# Fitting a minibinder to a HalOD1 domain

The surface this binder covers is an alanine-rich helix and the stretches flanking it, dotted with aromatic and acidic side chains. It belongs to a HalOD1 output domain-containing protein from Halobaculum sp. DT92, and our 94-residue minibinder meets it mainly with its first and third helices.

The target: MSSARRVVAREDVEGPVSAVVAAAVAEAEGFRPTAGATLYDAVDPDALDALYRREGTAVSVSFTHLGYRVSVDRDGTVTVAPE

The starting binder: SEERAVLLRILAGFASAVSRVLKRAVASGDVEAGRREAKELARRSIDRALRRTSLSERELADLFLAMPPELIPPEAAELHDEVASDVLEEIERQ

Here is the predicted structure of the unmutated complex.
């Protein structure tokens, strides 16, 4: 099957940026359980949320998780793409 | 689709909320209260999704409770597994 890029805007999901990442990864995985892996293995979700608590942040973040490149832009929009 | 968007919203909200409940339970040592609270949260989230999607109760439970380890820290993993088992057992009894 094709390796499709997933984009989830923060306003489309209720919750902090870490929850948006979790939802985007879940969709990229086809809504199937991921054995033994957690976002904690890639980035501290609480630290990530703290960076985006205020609107208008000047930062963007990217990291690798489960073979994906996960990127969060300045608006909190999450992109999940195969690495 | 509208169903996809609804599912993602409820799933993300649940994943964030259950993570907070279980982290608090482990940190305080009030494990039984946390287990009960997490079970209630799961039930409410599954019920919301059941009303808004075409998925069955079992499919939603599998999705919500098998998928959300992303926000579950290692120290709460065992408690999360217990909550998942509890919810699945309750569904099987129906």
């Amino acid at each position: 099957m094709s390796s499709a890029r997933r984009v989830v805007a923060r306003e489309d999901v209720e919750g902090p940026v870490s929850a948006v990442v979790a939802a985007a990864v879940a969709e990229a995985e086809g809504f199937r359980p991921t054995a033994g892996a957690t976002l904690y293995d890639a980035v501290d979700p609480d630290a990530l949320d703290a960076l985006y608590r205020r609107e208008g942040t000047a930062v963007s973040v990217s990291f690798t998780h489960l073979g994906y490149r996960v990127s969060v832009d300045r608006d909190g929009t999450v992109t999940v793409a195969p690495e | 689709s509208e169903e996809r968007a609804v599912l993602l919203r409820i799933l993300a909200g649940f994943a964030s909320a259950v993570s907070r409940v279980l982290k608090r339970a482990v940190a305080s040592g009030d494990v039984e209260a946390g287990r009960r609270e997490a079970k209630e949260l799961a039930r409410r989230s599954i019920d919301r999704a059941l009303r808004r999607t075409s998925l069955s109760e079992r499919e939603l439970a599998d999705l919500f409770l098998a998928m959300p380890p992303e926000l579950i820290p290692p120290e709460a993993a065992e408690l999360h597994d217990e909550v998942a088992s509890d919810v699945l057992e309750e569904i099987e009894r129906q």

Every structure and binding outcome here is computed, not measured. Each candidate makes a swap or two in the working design, the best binder so far, and the swaps carry forward only if it comes out ahead.

## 1. P69Y

Pro69, in the binder's third helix, grazes the target's Ala37 and Thr38. What would you expect P69Y to do to binding?

Probably nothing, the prediction says. Tyr69 makes a backbone hydrogen bond to Thr38, apparently with little net benefit.

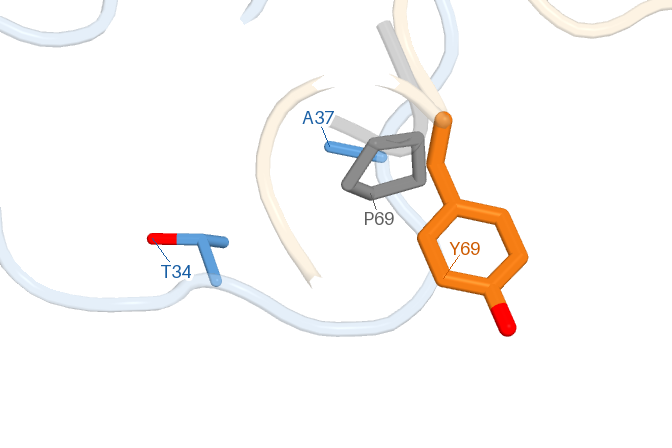
P69Y near the target's Thr34 and Ala37, with the old side chain gray, the new one orange and target residues blue. The close-ups each come from a single predicted structure, whose polar contacts are dashed; a bond that most other predictions lack is treated as absent in the text.

## 2. A33E/A66N

Ala33, in the binder's second helix, has no steady target contact, while Ala66 rests on the target's Pro33. Is the effect of A33E/A66N on affinity positive, negative or null?

Null, as modelled. Glu33 also stays clear of the target, Asn66 only brushes Pro33, and the binder's Glu70 stops packing against the target's His65. The pair seems to disturb nothing essential.

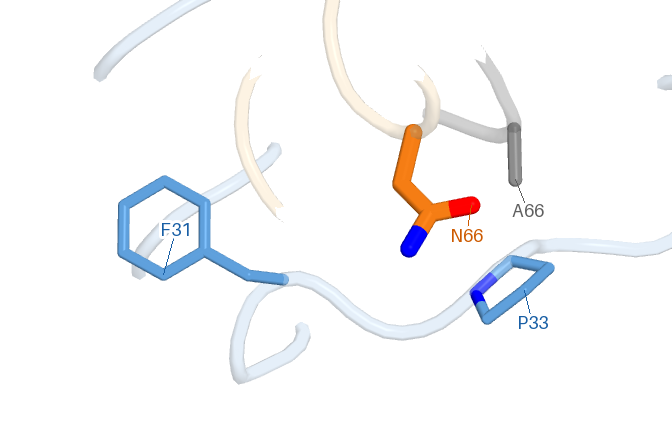
A66N beside the target's Phe31 and Pro33.

## 3. M67I

Met67, in the third helix, lies against the target's Ala26. Where does M67I stand relative to the working design?

Behind it in predicted binding. Ile67 touches Ala22 as well as Ala26, so lost contact is not the explanation. A stiffer, branched side chain may fit less comfortably in these particular surroundings.

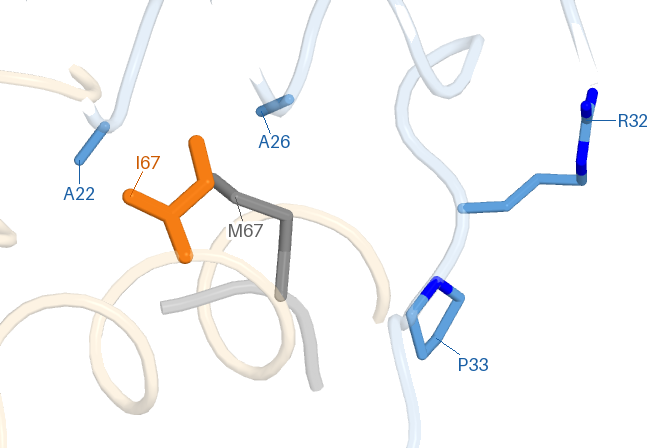
M67I with the target's Ala22, Ala26, Arg32 and Pro33.

## 4. L8M/E70D

Leu8, in the first helix, sits on the target's Ala23, Glu27 and Phe31. Glu70, in the third, packs against Ala22 and His65 and hydrogen-bonds to His65 and the Leu39 backbone. Would the binder bind better or worse after L8M/E70D?

Better, by prediction, and both swaps join the working design. Met8 extends to the target's Val13 and Ala24. Asp70 keeps the hydrogen bonds, packs on Leu39 and adds a backbone bond to Thr38. Either swap could be responsible.

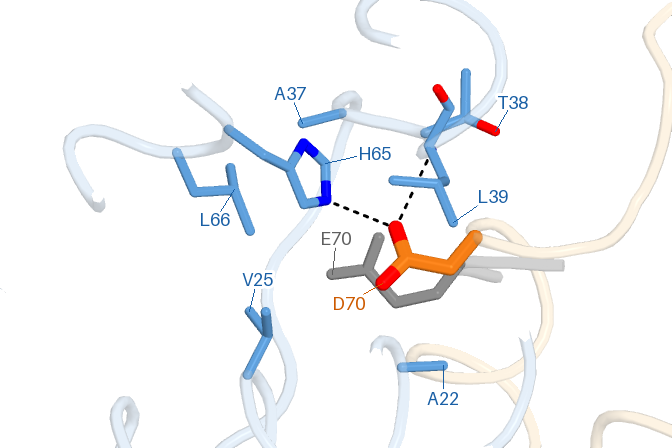
E70D among the target's Ala22, Val25, Ala37, Thr38, Leu39, His65 and Leu66.

## 5. P69R

The binder's Pro69 now has a backbone hydrogen bond to the target's Thr38. What should P69R do to the strength of binding?

The model expects it to weaken. Arg69 merely skims Gly36 and Thr38, and the binder's Arg4 and Met8 each lose some packing. Arginine may bring flexibility and charge to a spot that offers it no partner.

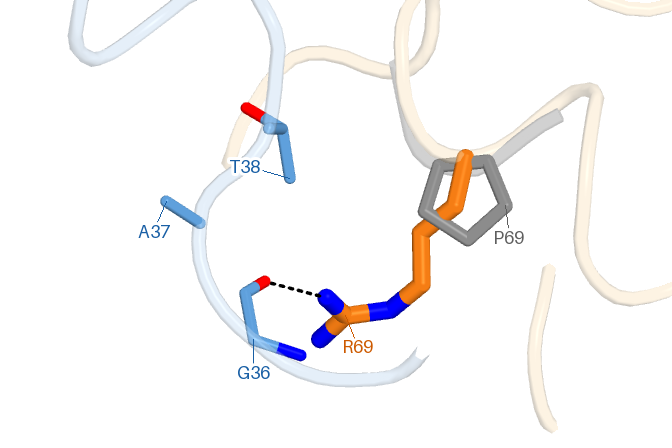
P69R near the target's Gly36, Ala37 and Thr38.

## 6. I72L

Ile72, in the loop after the third helix, lightly touches the target's Thr38 and Tyr40. Is the effect of I72L positive, negative or null?

The predicted effect is positive, and we keep it. Leu72 itself hardly meets Tyr40, but the binder's Asp70 gains a backbone-to-backbone hydrogen bond with that residue, while the binder's Lys23 and Pro69 lose hydrogen bonds. Leucine branches farther from the main chain, which may let the loop settle more favorably.

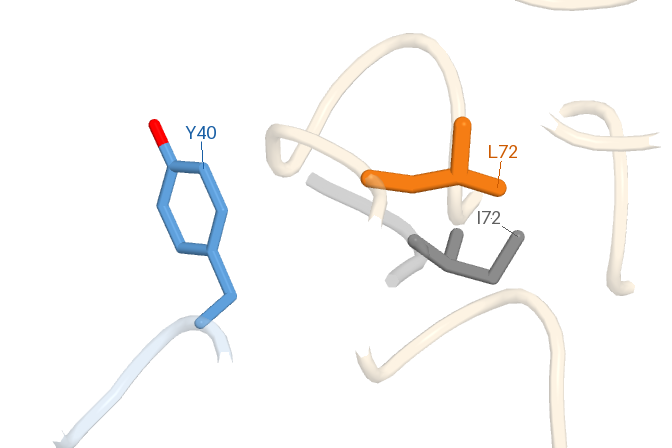
I72L beside the target's Tyr40.

## 7. L63V

Leu63, in the third helix, leans on the target's Phe31. Where does L63V place against the working design?

It falls behind in the prediction. Val63 still reaches Phe31, but the binder's Met67 shifts from Ala26 to Ala23 and Asp70 comes off Ala22. Valine is shorter and less suited to helices, so it may change how this helix sits.

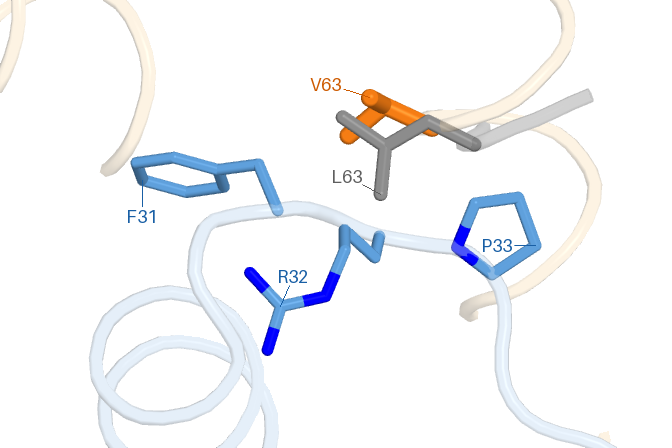
L63V with the target's Phe31, Arg32 and Pro33.

## 8. R4I

Arg4, in the first helix, forms a salt bridge with the target's Glu27, hydrogen-bonds to its backbone and packs on Phe31. It also lies near the target's like-charged Arg6. Is binding better or worse after R4I?

Far worse, according to the model. Ile4 packs against Glu27 and Phe31 but can supply neither polar interaction. Pairing with Glu27 seems to be worth much more than any relief from repulsion.

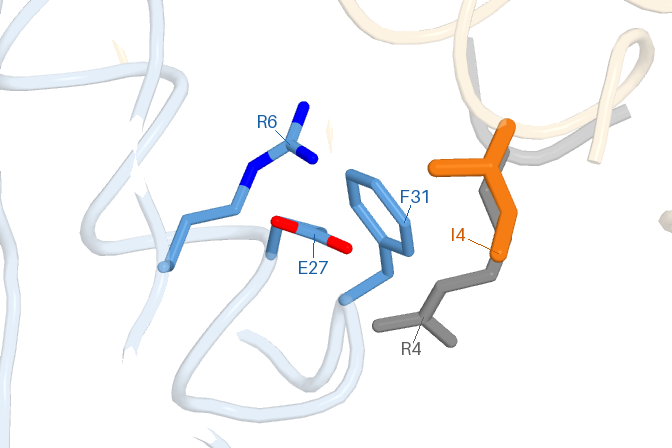
R4I with the target's Arg6, Glu27 and Phe31.

## 9. D70G

The binder's Asp70 nestles against the target's Ala22, Thr38 and Leu39, hydrogen-bonding to the backbones of Leu39 and Tyr40. What would you expect from D70G?

Predicted binding weakens sharply. Gly70 makes only glancing contacts, the hydrogen bonds vanish, and the binder's Pro73 leaves Tyr40. Glycine probably both removes an anchor and loosens the end of the helix.

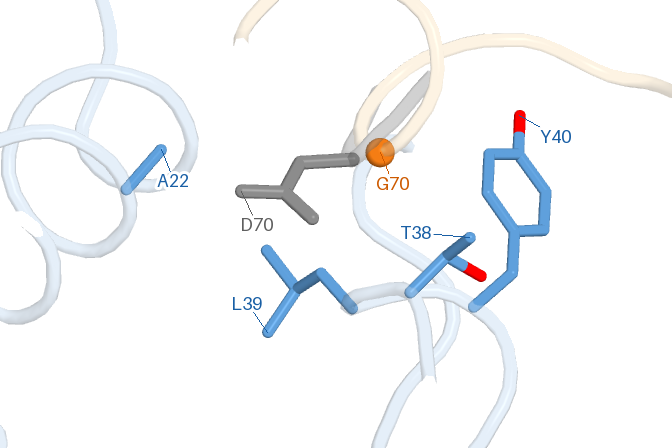
D70G with the target's Ala22, Thr38, Leu39 and Tyr40.

## 10. G13A

Gly13, in the first helix, just brushes the target's Glu14. Is the effect of G13A on affinity positive, negative or null?

It computes as null. Ala13 has no steady target contact, and although alanine generally favors helices, this position seems too peripheral to matter.

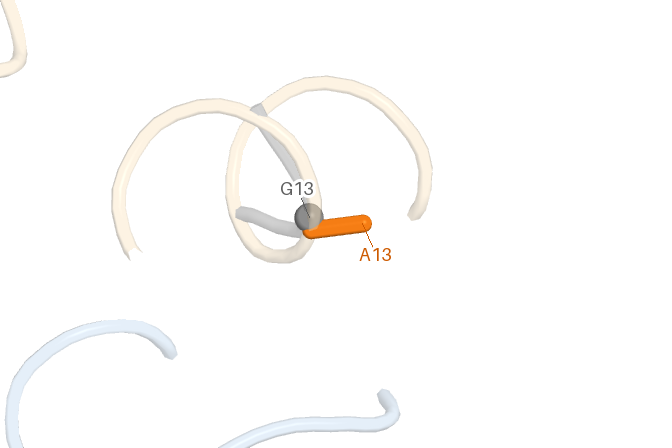
G13A, with no target residue close enough to draw.

## 11. M8L

The binder's Met8 spans the target's Val8, Val13, Ala23, Glu27 and Phe31. Where does M8L, restoring the original residue, stand?

Level with the working design in predicted binding, so methionine stays. Leu8 gives up both valines at no apparent cost. This hints that E70D drove the gain in candidate 4, though position 72 has changed since then.

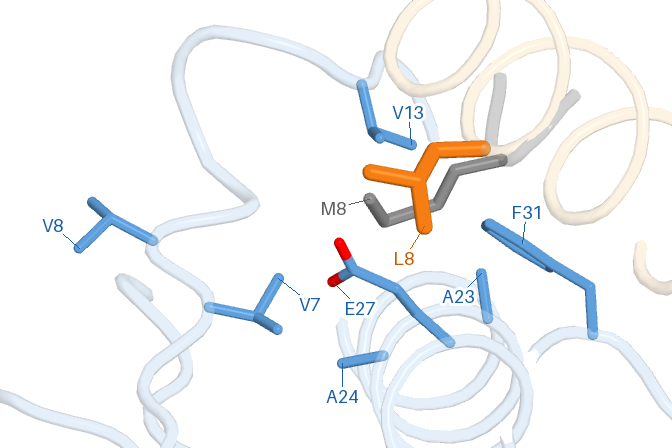
M8L among the target's Val7, Val8, Val13, Ala23, Ala24, Glu27 and Phe31.

## 12. L11Y

Leu11, in the first helix, rests against the target's Phe31. After L11Y, would the binder hold the target more tightly or less?

Less tightly, the prediction suggests. Tyr11 trades Phe31 for the target's Ala22, Ala23 and Ala26, and the binder's Met67 loses Ala22. The bulky ring may be crowding its neighbor on the alanine patch.

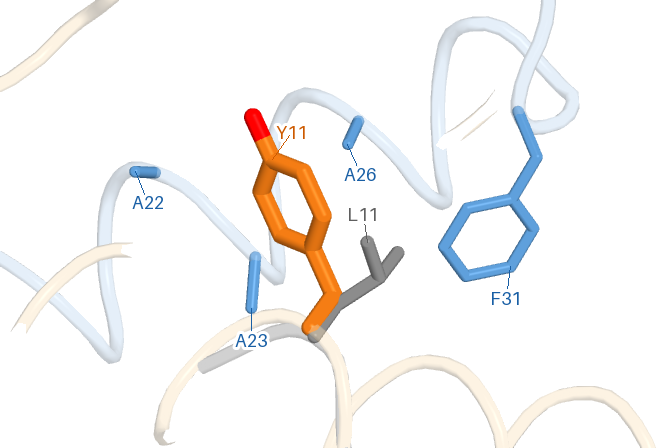
L11Y with the target's Ala22, Ala23, Ala26 and Phe31.

## 13. P69Y

The binder's Pro69 now only skims the target's Thr38 and Tyr40. What would you expect P69Y to do alongside Met8, Asp70 and Leu72?

It probably strengthens binding, by the model's account, and enters the working design. Tyr69 touches the same residues just as lightly, while the binder's distant Arg9 picks up the target's Asp12. The contacts offer no clear explanation, but the contrast with candidate 1 suggests that the other swaps matter.

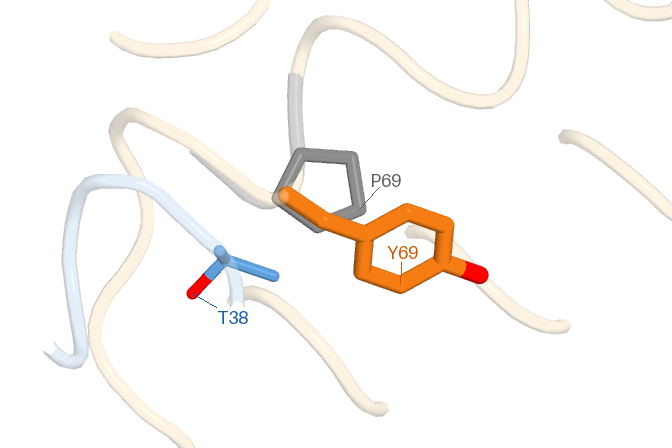
P69Y beside the target's Thr38.

## 14. D70M

The binder's Asp70 packs on the target's Ala22 and Leu39 and bonds to the Leu39 and Tyr40 backbones. Is D70M positive, negative or null for affinity?

Negative, as computed. Met70 reaches Val25 and uses its own backbone to bond with Thr38 and Leu39, but the Tyr40 bond goes, and its side chain cannot replace the carboxylate's hold on Leu39. Extra hydrophobic contact seems a poor substitute.

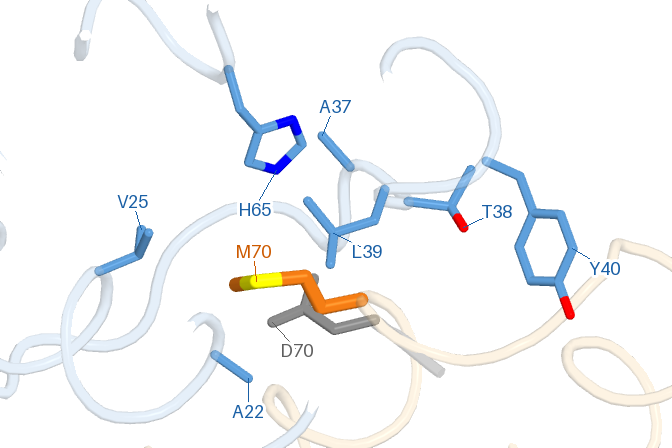
D70M among the target's Ala22, Val25, Ala37, Thr38, Leu39, Tyr40 and His65.

## 15. M67I

The binder's Met67 now lies on the target's Ala22 rather than Ala26. Where does M67I stand relative to this working design?

About level in the prediction, so it is not adopted. Ile67 makes the same Ala22 contact. The penalty in candidate 3 apparently depended on how the surrounding interface was arranged.

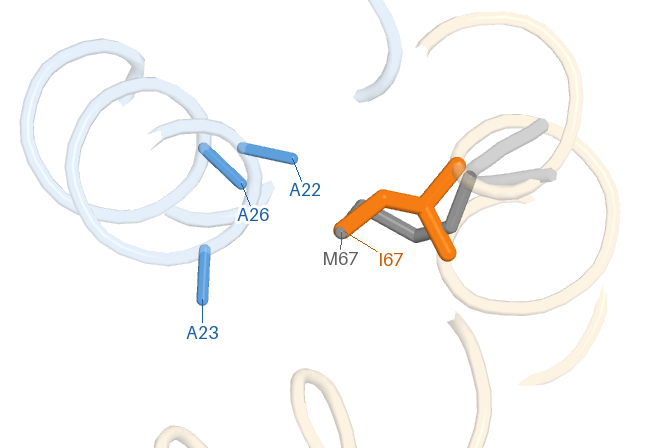
M67I with the target's Ala22, Ala23 and Ala26.

## 16. L72V

Leu72, in the binder's loop, grazes the target's Tyr40. Would binding be better or worse after L72V?

It is predicted to be worse. Val72 grazes Tyr40 too, but the binder's Asp70 loses its backbone bond there and Met67 leaves Ala22. Valine branches close to the main chain, as the original isoleucine does, and that shape may not suit this loop.

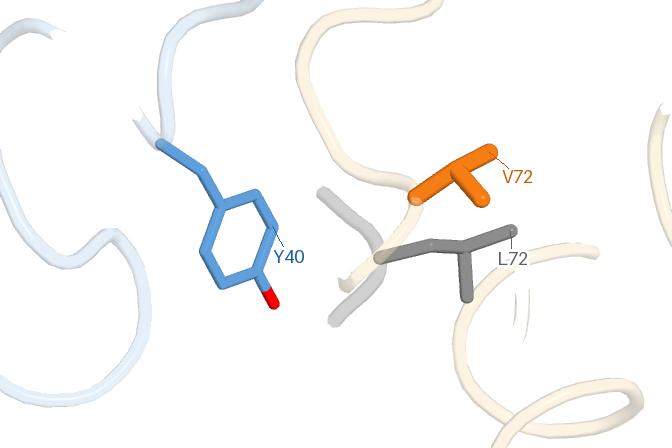
L72V beside the target's Tyr40.

## 17. M67F/L72M

The binder's Met67 contacts the target's Ala22, and Leu72 lightly meets Tyr40. What would you expect M67F/L72M to do?

The model expects much weaker binding. Phe67 spreads over Ala22, Ala23 and Ala26, and Met72 skims Thr38 and Tyr40. The binder's Asp70 gains bonds to the target's Leu39 and His65 but loses its Ala22 packing and Tyr40 bond. Crowding by the ring or a shifted loop could be responsible, and the two cannot be separated here.

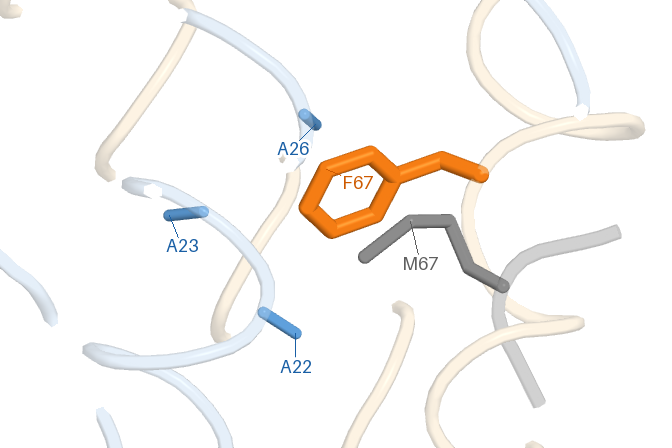
M67F with the target's Ala22, Ala23 and Ala26.

## What this target wants

The best design is candidate 13, which carries L8M/P69Y/E70D/I72L. It has a confidently modelled interface and is predicted to bind far better than the starting binder.

Its sequence: SEERAVLMRILAGFASAVSRVLKRAVASGDVEAGRREAKELARRSIDRALRRTSLSERELADLFLAMPYDLLPPEAAELHDEVASDVLEEIERQ

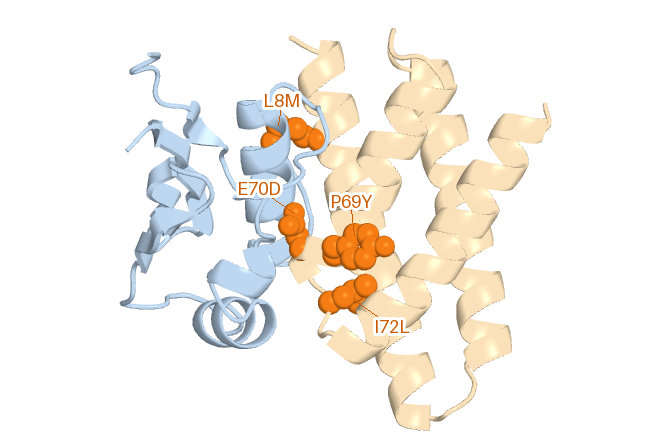
The final complex, with the target pale blue, the binder pale orange and the side chains that differ from the start as orange spheres.

The predictions favor two polar anchors on the binder: arginine at position 4, paired with the target's Glu27, and aspartate at 70, held against the backbone of the target's Leu39 and Tyr40. Between them they favor aliphatic side chains, with leucine at 11 and 63 and methionine or leucine at 8 around the target's Phe31. At 67, facing Ala22, methionine serves throughout, while isoleucine matches it only in the final setting.

Near the target's Tyr40, the preference is for leucine at binder position 72 and, with the other swaps in place, tyrosine at 69. Both barely contact the target, so their benefit may be indirect.

The predictions argue against stripping either anchor of its charged group, putting valine at 63 or 72, or placing arginine at 69. Aromatic rings over the alanine patch also look risky, with clearer evidence at 11 than at 67. On this surface, touching more of the target does not reliably improve predicted binding.